Target, a class-I glutamine amidotransferase from Oleiphilus messinensis: MAVAPDALVLSGGNDINEYSLRDRTEFALLNWAQARQLPVLGICRGMQLMATWAGTTLISIAGHVDTRHELNFIGNQDGLVAGIPREVNSYHNHAVRDCPEGFYVLAESADAVIEAIAHRQLNWQACMWHPEREPAFNLVDINRIRKLFGITS

Starting binder, a nanobody (VHH): QVQLQESGGGVVGPGGSLRLACAFSGRSSDLIMQAWFRQTPGEERDFVAAIIVITGRTSYGDFVEGRFTITRDNAKNTVNLQMNFLKPEDTADYYCAAAEGIVPIDEMDYWGQGTQVTVSS

This is the structural model for those sequences.
Amino acid sequence: MAVAPDALVLSGGNDINEYSLRDRTEFALLNWAQARQLPVLGICRGMQLMATWAGTTLISIAGHVDTRHELNFIGNQDGLVAGIPREVNSYHNHAVRDCPEGFYVLAESADAVIEAIAHRQLNWQACMWHPEREPAFNLVDINRIRKLFGITS
Amino acid sequence: QVQLQESGGGVVGPGGSLRLACAFSGRSSDLIMQAWFRQTPGEERDFVAAIIVITGRTSYGDFVEGRFTITRDNAKNTVNLQMNFLKPEDTADYYCAAAEGIVPIDEMDYWGQGTQVTVSS
Repeated sequence: MAVAPDALVLSGGNDINEYSLRDRTEFALLNWAQARQLPVLGICRGMQLMATWAGTTLISIAGHVDTRHELNFIGNQDGLVAGIPREVNSYHNHAVRDCPEGFYVLAESADAVIEAIAHRQLNWQACMWHPEREPAFNLVDINRIRKLFGITS
Repeated sequence: QVQLQESGGGVVGPGGSLRLACAFSGRSSDLIMQAWFRQTPGEERDFVAAIIVITGRTSYGDFVEGRFTITRDNAKNTVNLQMNFLKPEDTADYYCAAAEGIVPIDEMDYWGQGTQVTVSS
């Protein structure tokens, strides 16, 4: 199966020196992806930018850096069936304050920090953990990402 | 150098309205996140509203309950807070704030000196 030729991944990172230009560029990419109805995956900072693009703010949090935590799936089906791991890495000290308009929460940590969101109409999903940092890629994460981008095995 | 100056505070009866303005001077073209906060003595600063200038998207603190509206006036280079249906618990010093990027609301880069709003009971 061919990978969709146009898709957007907003990956996380702690780039602290060019915030205004980078944020403007990534917001422009989100506008472009929306207009073309491209699938989008946001990881960590990418989730935070997708959420603020949609109209929420960020807050500072404690206890989420260099640790692992369990996820509480928020939905009508089993979290593993929906592609949400039971436990994930955590490397973030900022969080999305509220679920942005047009999105719904997929998962939260035990202290109610929003950890994953999906758009109600667009093929857009985001998470605060780093699937790429697991010692072995979790098949649950891989399958969710493949489904988002329309990729079959 | 960026400076922020609030105006429009004052005394009003319950149910009344006030319009706050925050004027930016100096280099302000990179301030893509602009916001209002409030603080009562002895309490932590409370988030009121924010606007992302480049998208026009807005966000509000839960206590606002649709009563306040944040807007941007590019011609006057101001960010404004229209406050309607004011309650005594809205009495506070109101501060405008701004940041050059998308930051947590507790990590804003620039702050004004504040303007007092008093809602008499």

The site has a helical face, including target D23, R24, F27, L49 and T52, beside a stretch running from T57 into the strand L58–S60, with H94 and R97 nearby. Binder residues are numbered sequentially, without an antibody scheme. CDR1 and CDR2 reach target R24 and F27. In CDR3, I102 lies against the helices while residues 104–107 follow the strand, and the framework meets target R97.

All structures and binding outcomes here are computed, and none has been checked by experiment. Each mutant is made from, and compared with, the template, meaning the best design so far.

## Mutant 1: E100Y/P104F

E100Y/P104F is predicted to impair binding severely. In the template's CDR3, E100 only grazes target S20, while P104 rests on target L58, I59 and H94. The mutant cannot be placed reliably on the target. Phenylalanine may be too large for the proline's space, but the tyrosine could also contribute. The starting design remains the template.

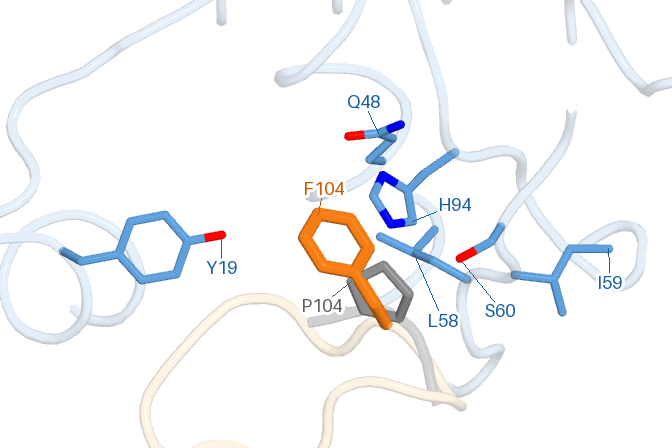
P104F near target L58, I59 and H94, with the old side chain gray, the new one orange and target residues blue. These views use one predicted model apiece and draw its polar contacts as dashes; the text follows the consensus of the predictions, so the two can differ.

## Mutant 2: R57K/I105L

With R57K/I105L, predicted binding is improved. In CDR2, R57 hydrogen-bonds to the backbone of target W53, whereas K57 keeps the positive charge and lies against target A54 and G55. In CDR3, L105 retains the isoleucine's contact with target T57 and its backbone pairing with L58, but leaves I59. Binder I102 gains target L58, F47 and S59 lose some packing, and binder D62 is no longer close to the like charge of target D98. Relief of that repulsion may help, though neither change can be credited alone. Both enter the template.

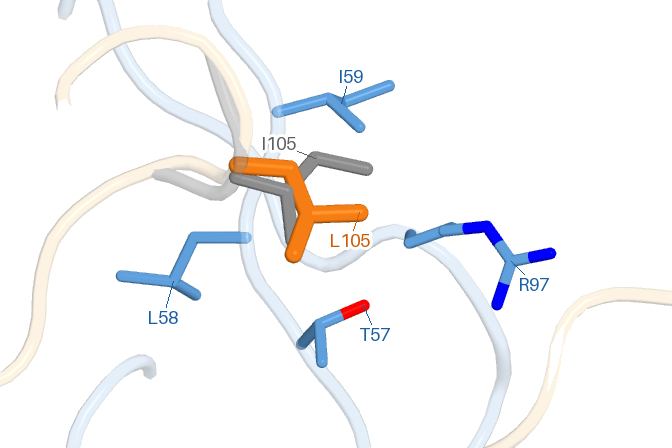
I105L beside target T57, L58, I59 and R97.

## Mutant 3: I54V/S59G

Predicted binding is much weaker for I54V/S59G. Within CDR2, I54 covers target R24 and F27, and S59 brushes target G55–T57 and R97. No dependable pose emerges for the mutant. Valine offers less hydrophobic surface and glycine frees the backbone, so either could loosen the fit. Neither is kept.

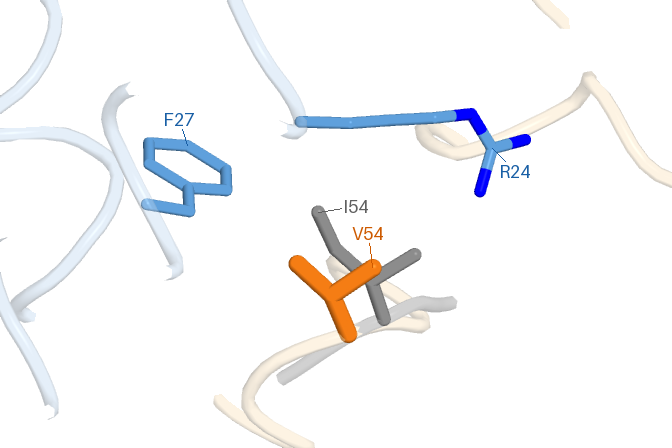
I54V next to target R24 and F27.

## Mutant 4: L105F

L105F is expected to hurt binding badly. Binder L105 sits on target T57 and pairs its backbone with target L58, but with phenylalanine the binding position becomes uncertain. Backbone pairing requires the chains to lie close, and a rigid ring plausibly obstructs that approach. Leucine stays.

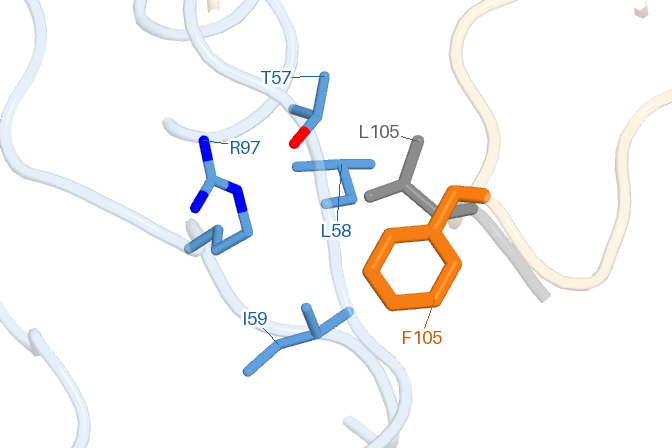
L105F with target T57, L58, I59 and R97.

## Mutant 5: M33Q

M33Q leaves predicted binding essentially unchanged. M33 in CDR1 just reaches target T57, and the more polar glutamine makes no consistent contact. A backbone hydrogen bond between binder E100 and target S20 also disappears, apparently at little cost. The template keeps methionine.

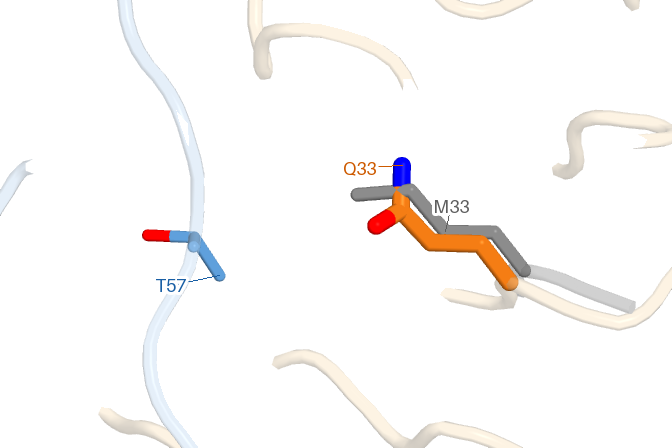
M33Q near target T57.

## Mutant 6: I52D/I102K

The predicted effect of I52D/I102K is strongly negative. I52 in CDR2 touches target F27. Binder I102 nestles among target D23, F27, L49, T52 and L58, with backbone hydrogen bonds to D23 and R45. The mutant has no convincing pose. Both changes bring charge to a largely nonpolar patch, where shedding water is probably costly, and both are dropped.

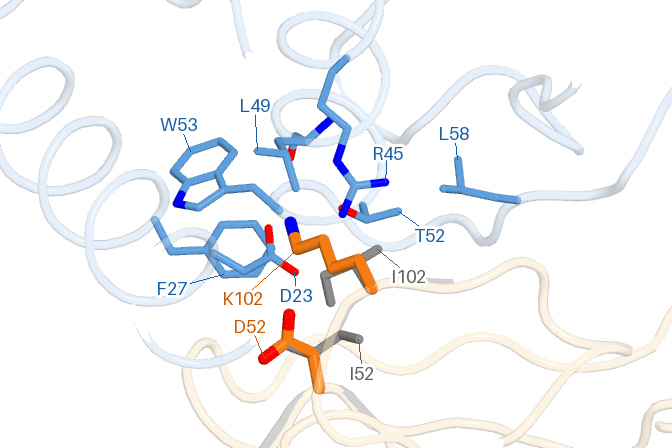
I102K and I52D, laid onto the template's pose, among target D23, F27, R45, L49, T52, W53 and L58.

## Mutant 7: I32R

I32R is predicted to impair binding greatly. I32 in CDR1 leans on target R24, and its replacement leaves the complex without a trustworthy arrangement. An arginine's hydrocarbon stem makes a reasonable partner for a nonpolar side chain, but a second arginine would bring like charges together, which may explain the result. The template stands.

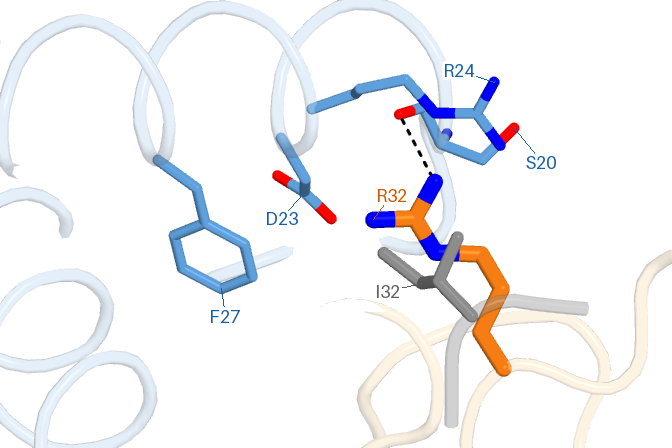
I32R facing target S20, D23, R24 and F27.

## Mutant 8: L105S/E107Y

For L105S/E107Y, predicted binding is sharply reduced. Binder L105 covers target T57, and binder E107 hydrogen-bonds to target S60 and H94. The mutant finds no reliable placement. Serine removes most of the nonpolar surface at 105, and tyrosine swaps a carboxylate for a bulky ring, so both sets of contacts may suffer. The pair is discarded.

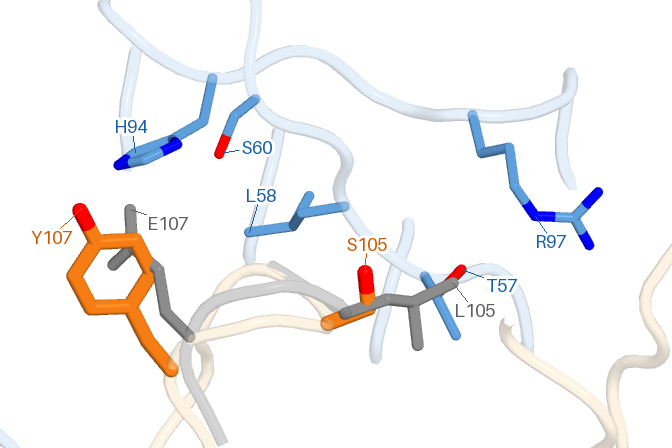
L105S and E107Y alongside target T57, L58, S60, H94 and R97.

## Mutant 9: K57L

K57L makes predicted binding far weaker. Binder K57 lies over target A54 and G55, while the leucine version yields no credible pose. This is the end of a target helix, where free backbone carbonyls generally welcome positive charge. That could explain why arginine and lysine are accommodated and leucine is not. Lysine is retained.

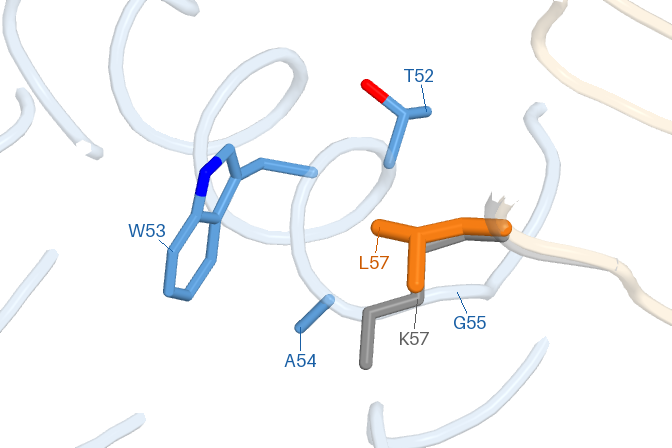
K57L by target T52, W53, A54 and G55.

## Mutant 10: L31Y/P104F

L31Y/P104F is expected to hurt binding considerably. L31 in CDR1 makes only glancing contact with target R24, whereas binder P104 fits against target L58, I59 and H94. The mutant's position is unresolved. Recurrence of this outcome with F104 suggests crowding there, although that change is never tested alone. The template is unaltered.

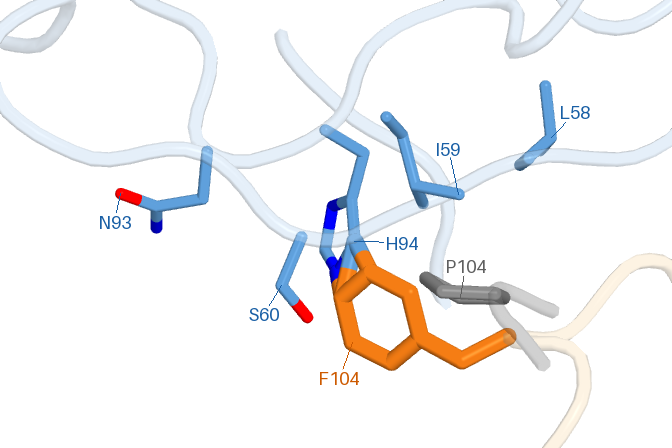
P104F beside target L58, I59, S60, N93 and H94.

## Mutant 11: I32W/I102L

Predicted binding is reduced by I32W/I102L. Binder W32 adds target D23 to the existing R24 contact. Binder L102 keeps target D23, F27 and T52 and gains I16, but loses L49, L58 and the backbone hydrogen bonds to D23 and R45. Binder S29 and I54 also lose their hold on target R24, and binder I52 leaves F27. The bulkier ring or the differently branched leucine may unseat the loops. Neither is carried forward.

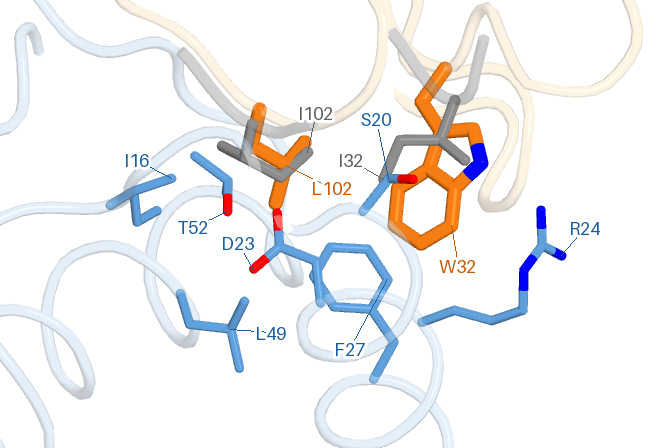
I102L and I32W among target I16, S20, D23, R24, F27, L49 and T52.

## Mutant 12: I54M/P104A

I54M/P104A is predicted to improve binding. Binder M54 covers target R24 and F27, as isoleucine does, while the smaller A104 keeps target L58 and I59 but releases H94. Binder I32 now reaches target D23 and F27, and binder T55 trades F27 for a hydrogen bond to the backbone of target W53. Backbone hydrogen bonds from binder S29 and E100 are lost. A flexible methionine and a compact alanine may let the loops settle better, though their shares cannot be separated. This mutant becomes the template.

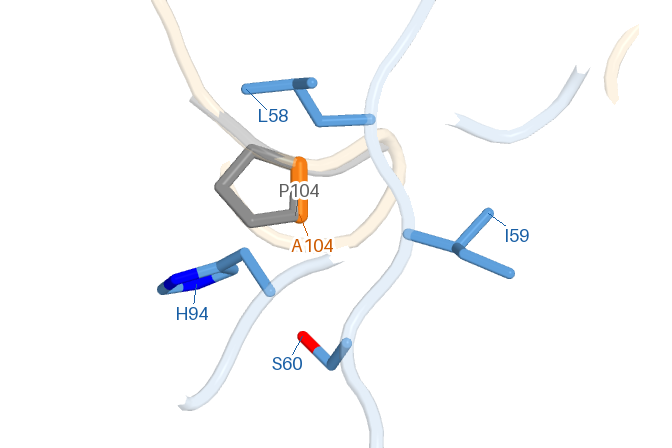
P104A against target L58, I59, S60 and H94.

## Mutant 13: I32T/L105V

With I32T/L105V, the predicted effect is heavily negative. Binder I32 spans target D23, R24 and F27, but threonine only skims R24, and binder T55 loses target W53. Binder V105 preserves the contact with target T57 and the pairing with L58. The visible losses point toward the shorter, more polar residue at 32, without clearing valine. Both changes are set aside.

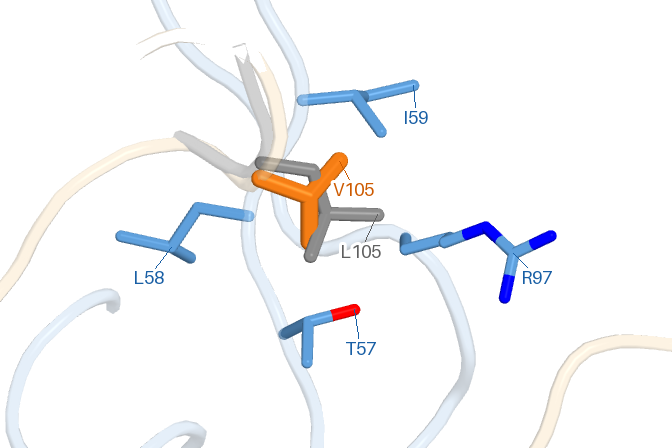
L105V near target T57, L58, I59 and R97.

## Mutant 14: I32M

Predicted binding is stronger with I32M. Binder M32 meets the same target residues as isoleucine: D23, R24 and F27. Binder M54 gains target A28, binder T55 moves from W53 back to F27, and binder I102 regains its backbone hydrogen bond to target R45. These gains appear to outweigh a lost salt bridge between binder D30 and target R24. An unbranched, uncharged chain probably adapts well to this helical surface. M32 joins the template.

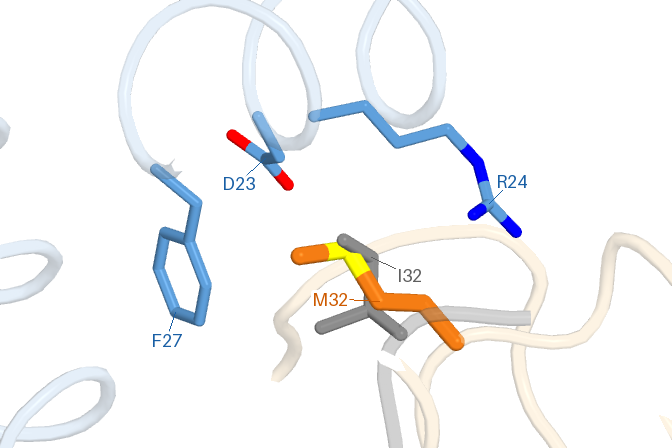
I32M against target D23, R24 and F27.

## Mutant 15: M33Q

On the updated template, M33Q again leaves predicted binding about the same. Neither side chain at binder position 33 touches the target consistently, which fits the indifference. Methionine remains.

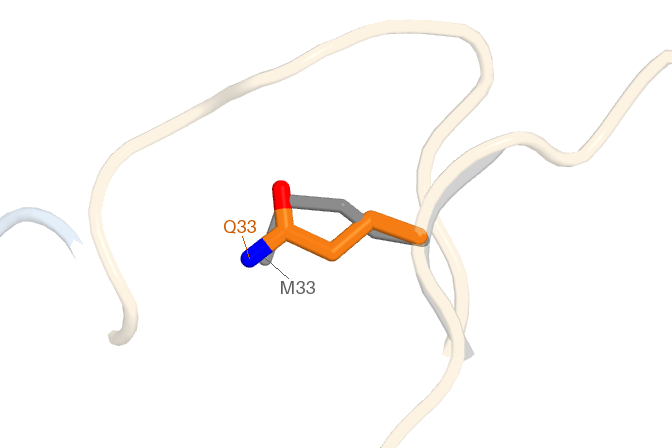
M33Q, with no target residue close enough to be drawn.

## Mutant 16: S29I/S59I

S29I/S59I is predicted to impair binding substantially. In CDR1, I29 loses the serine's faint contact with target R24. Binder I59 packs more fully than serine on target G55–T57, binder I52 gains target T52, and binder E107 bonds to target S60. However, binder D30 loses its backbone hydrogen bond to target R24, and binder M32 leaves D23 and R24. Detachment of CDR1 seems to outweigh the gains, though either change could cause it. Neither is adopted.

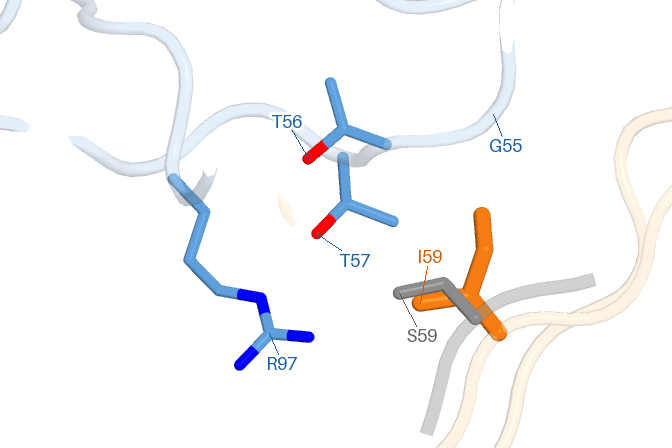
S59I over target G55, T56, T57 and R97.

## What the target favors

The best design is mutant 14, carrying I32M/I54M/R57K/P104A/I105L: QVQLQESGGGVVGPGGSLRLACAFSGRSSDLMMQAWFRQTPGEERDFVAAIIVMTGKTSYGDFVEGRFTITRDNAKNTVNLQMNFLKPEDTADYYCAAAEGIVALDEMDYWGQGTQVTVSS

Its predicted binding is much stronger than that of the start, with moderate confidence in the modelled interface.

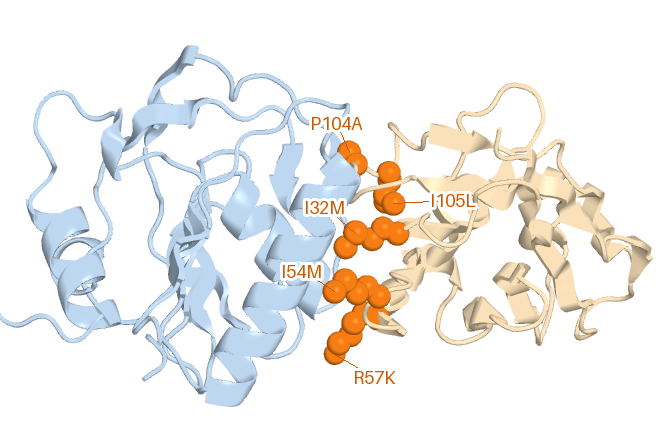
The whole final complex, with the target pale blue, the binder pale orange and side chains that differ from the start as orange spheres.

On the helical face, the predictions favor flexible nonpolar side chains at binder 32 and 54 over target R24 and F27, with the clearest evidence for M32. They favor keeping I102 against target F27, L49 and T52, and a positive residue at binder 57 near target A54 and G55. Along the strand, they favor a small residue at binder 104 and a medium aliphatic one at 105, whose backbone pairs with target L58. Polar contacts complete the final model: binder D106 with target S60, E107 with H94, and framework Y60 and D62 with R97. Binder position 33 accepts methionine or glutamine.

The single changes to avoid are arginine at binder 32, leucine at 57 and phenylalanine at 105. Paired changes also caution, less directly, against phenylalanine at 104, charges at 52 and 102, shorter side chains at 32 and 54, and added packing that comes at the expense of CDR1's hold on target R24.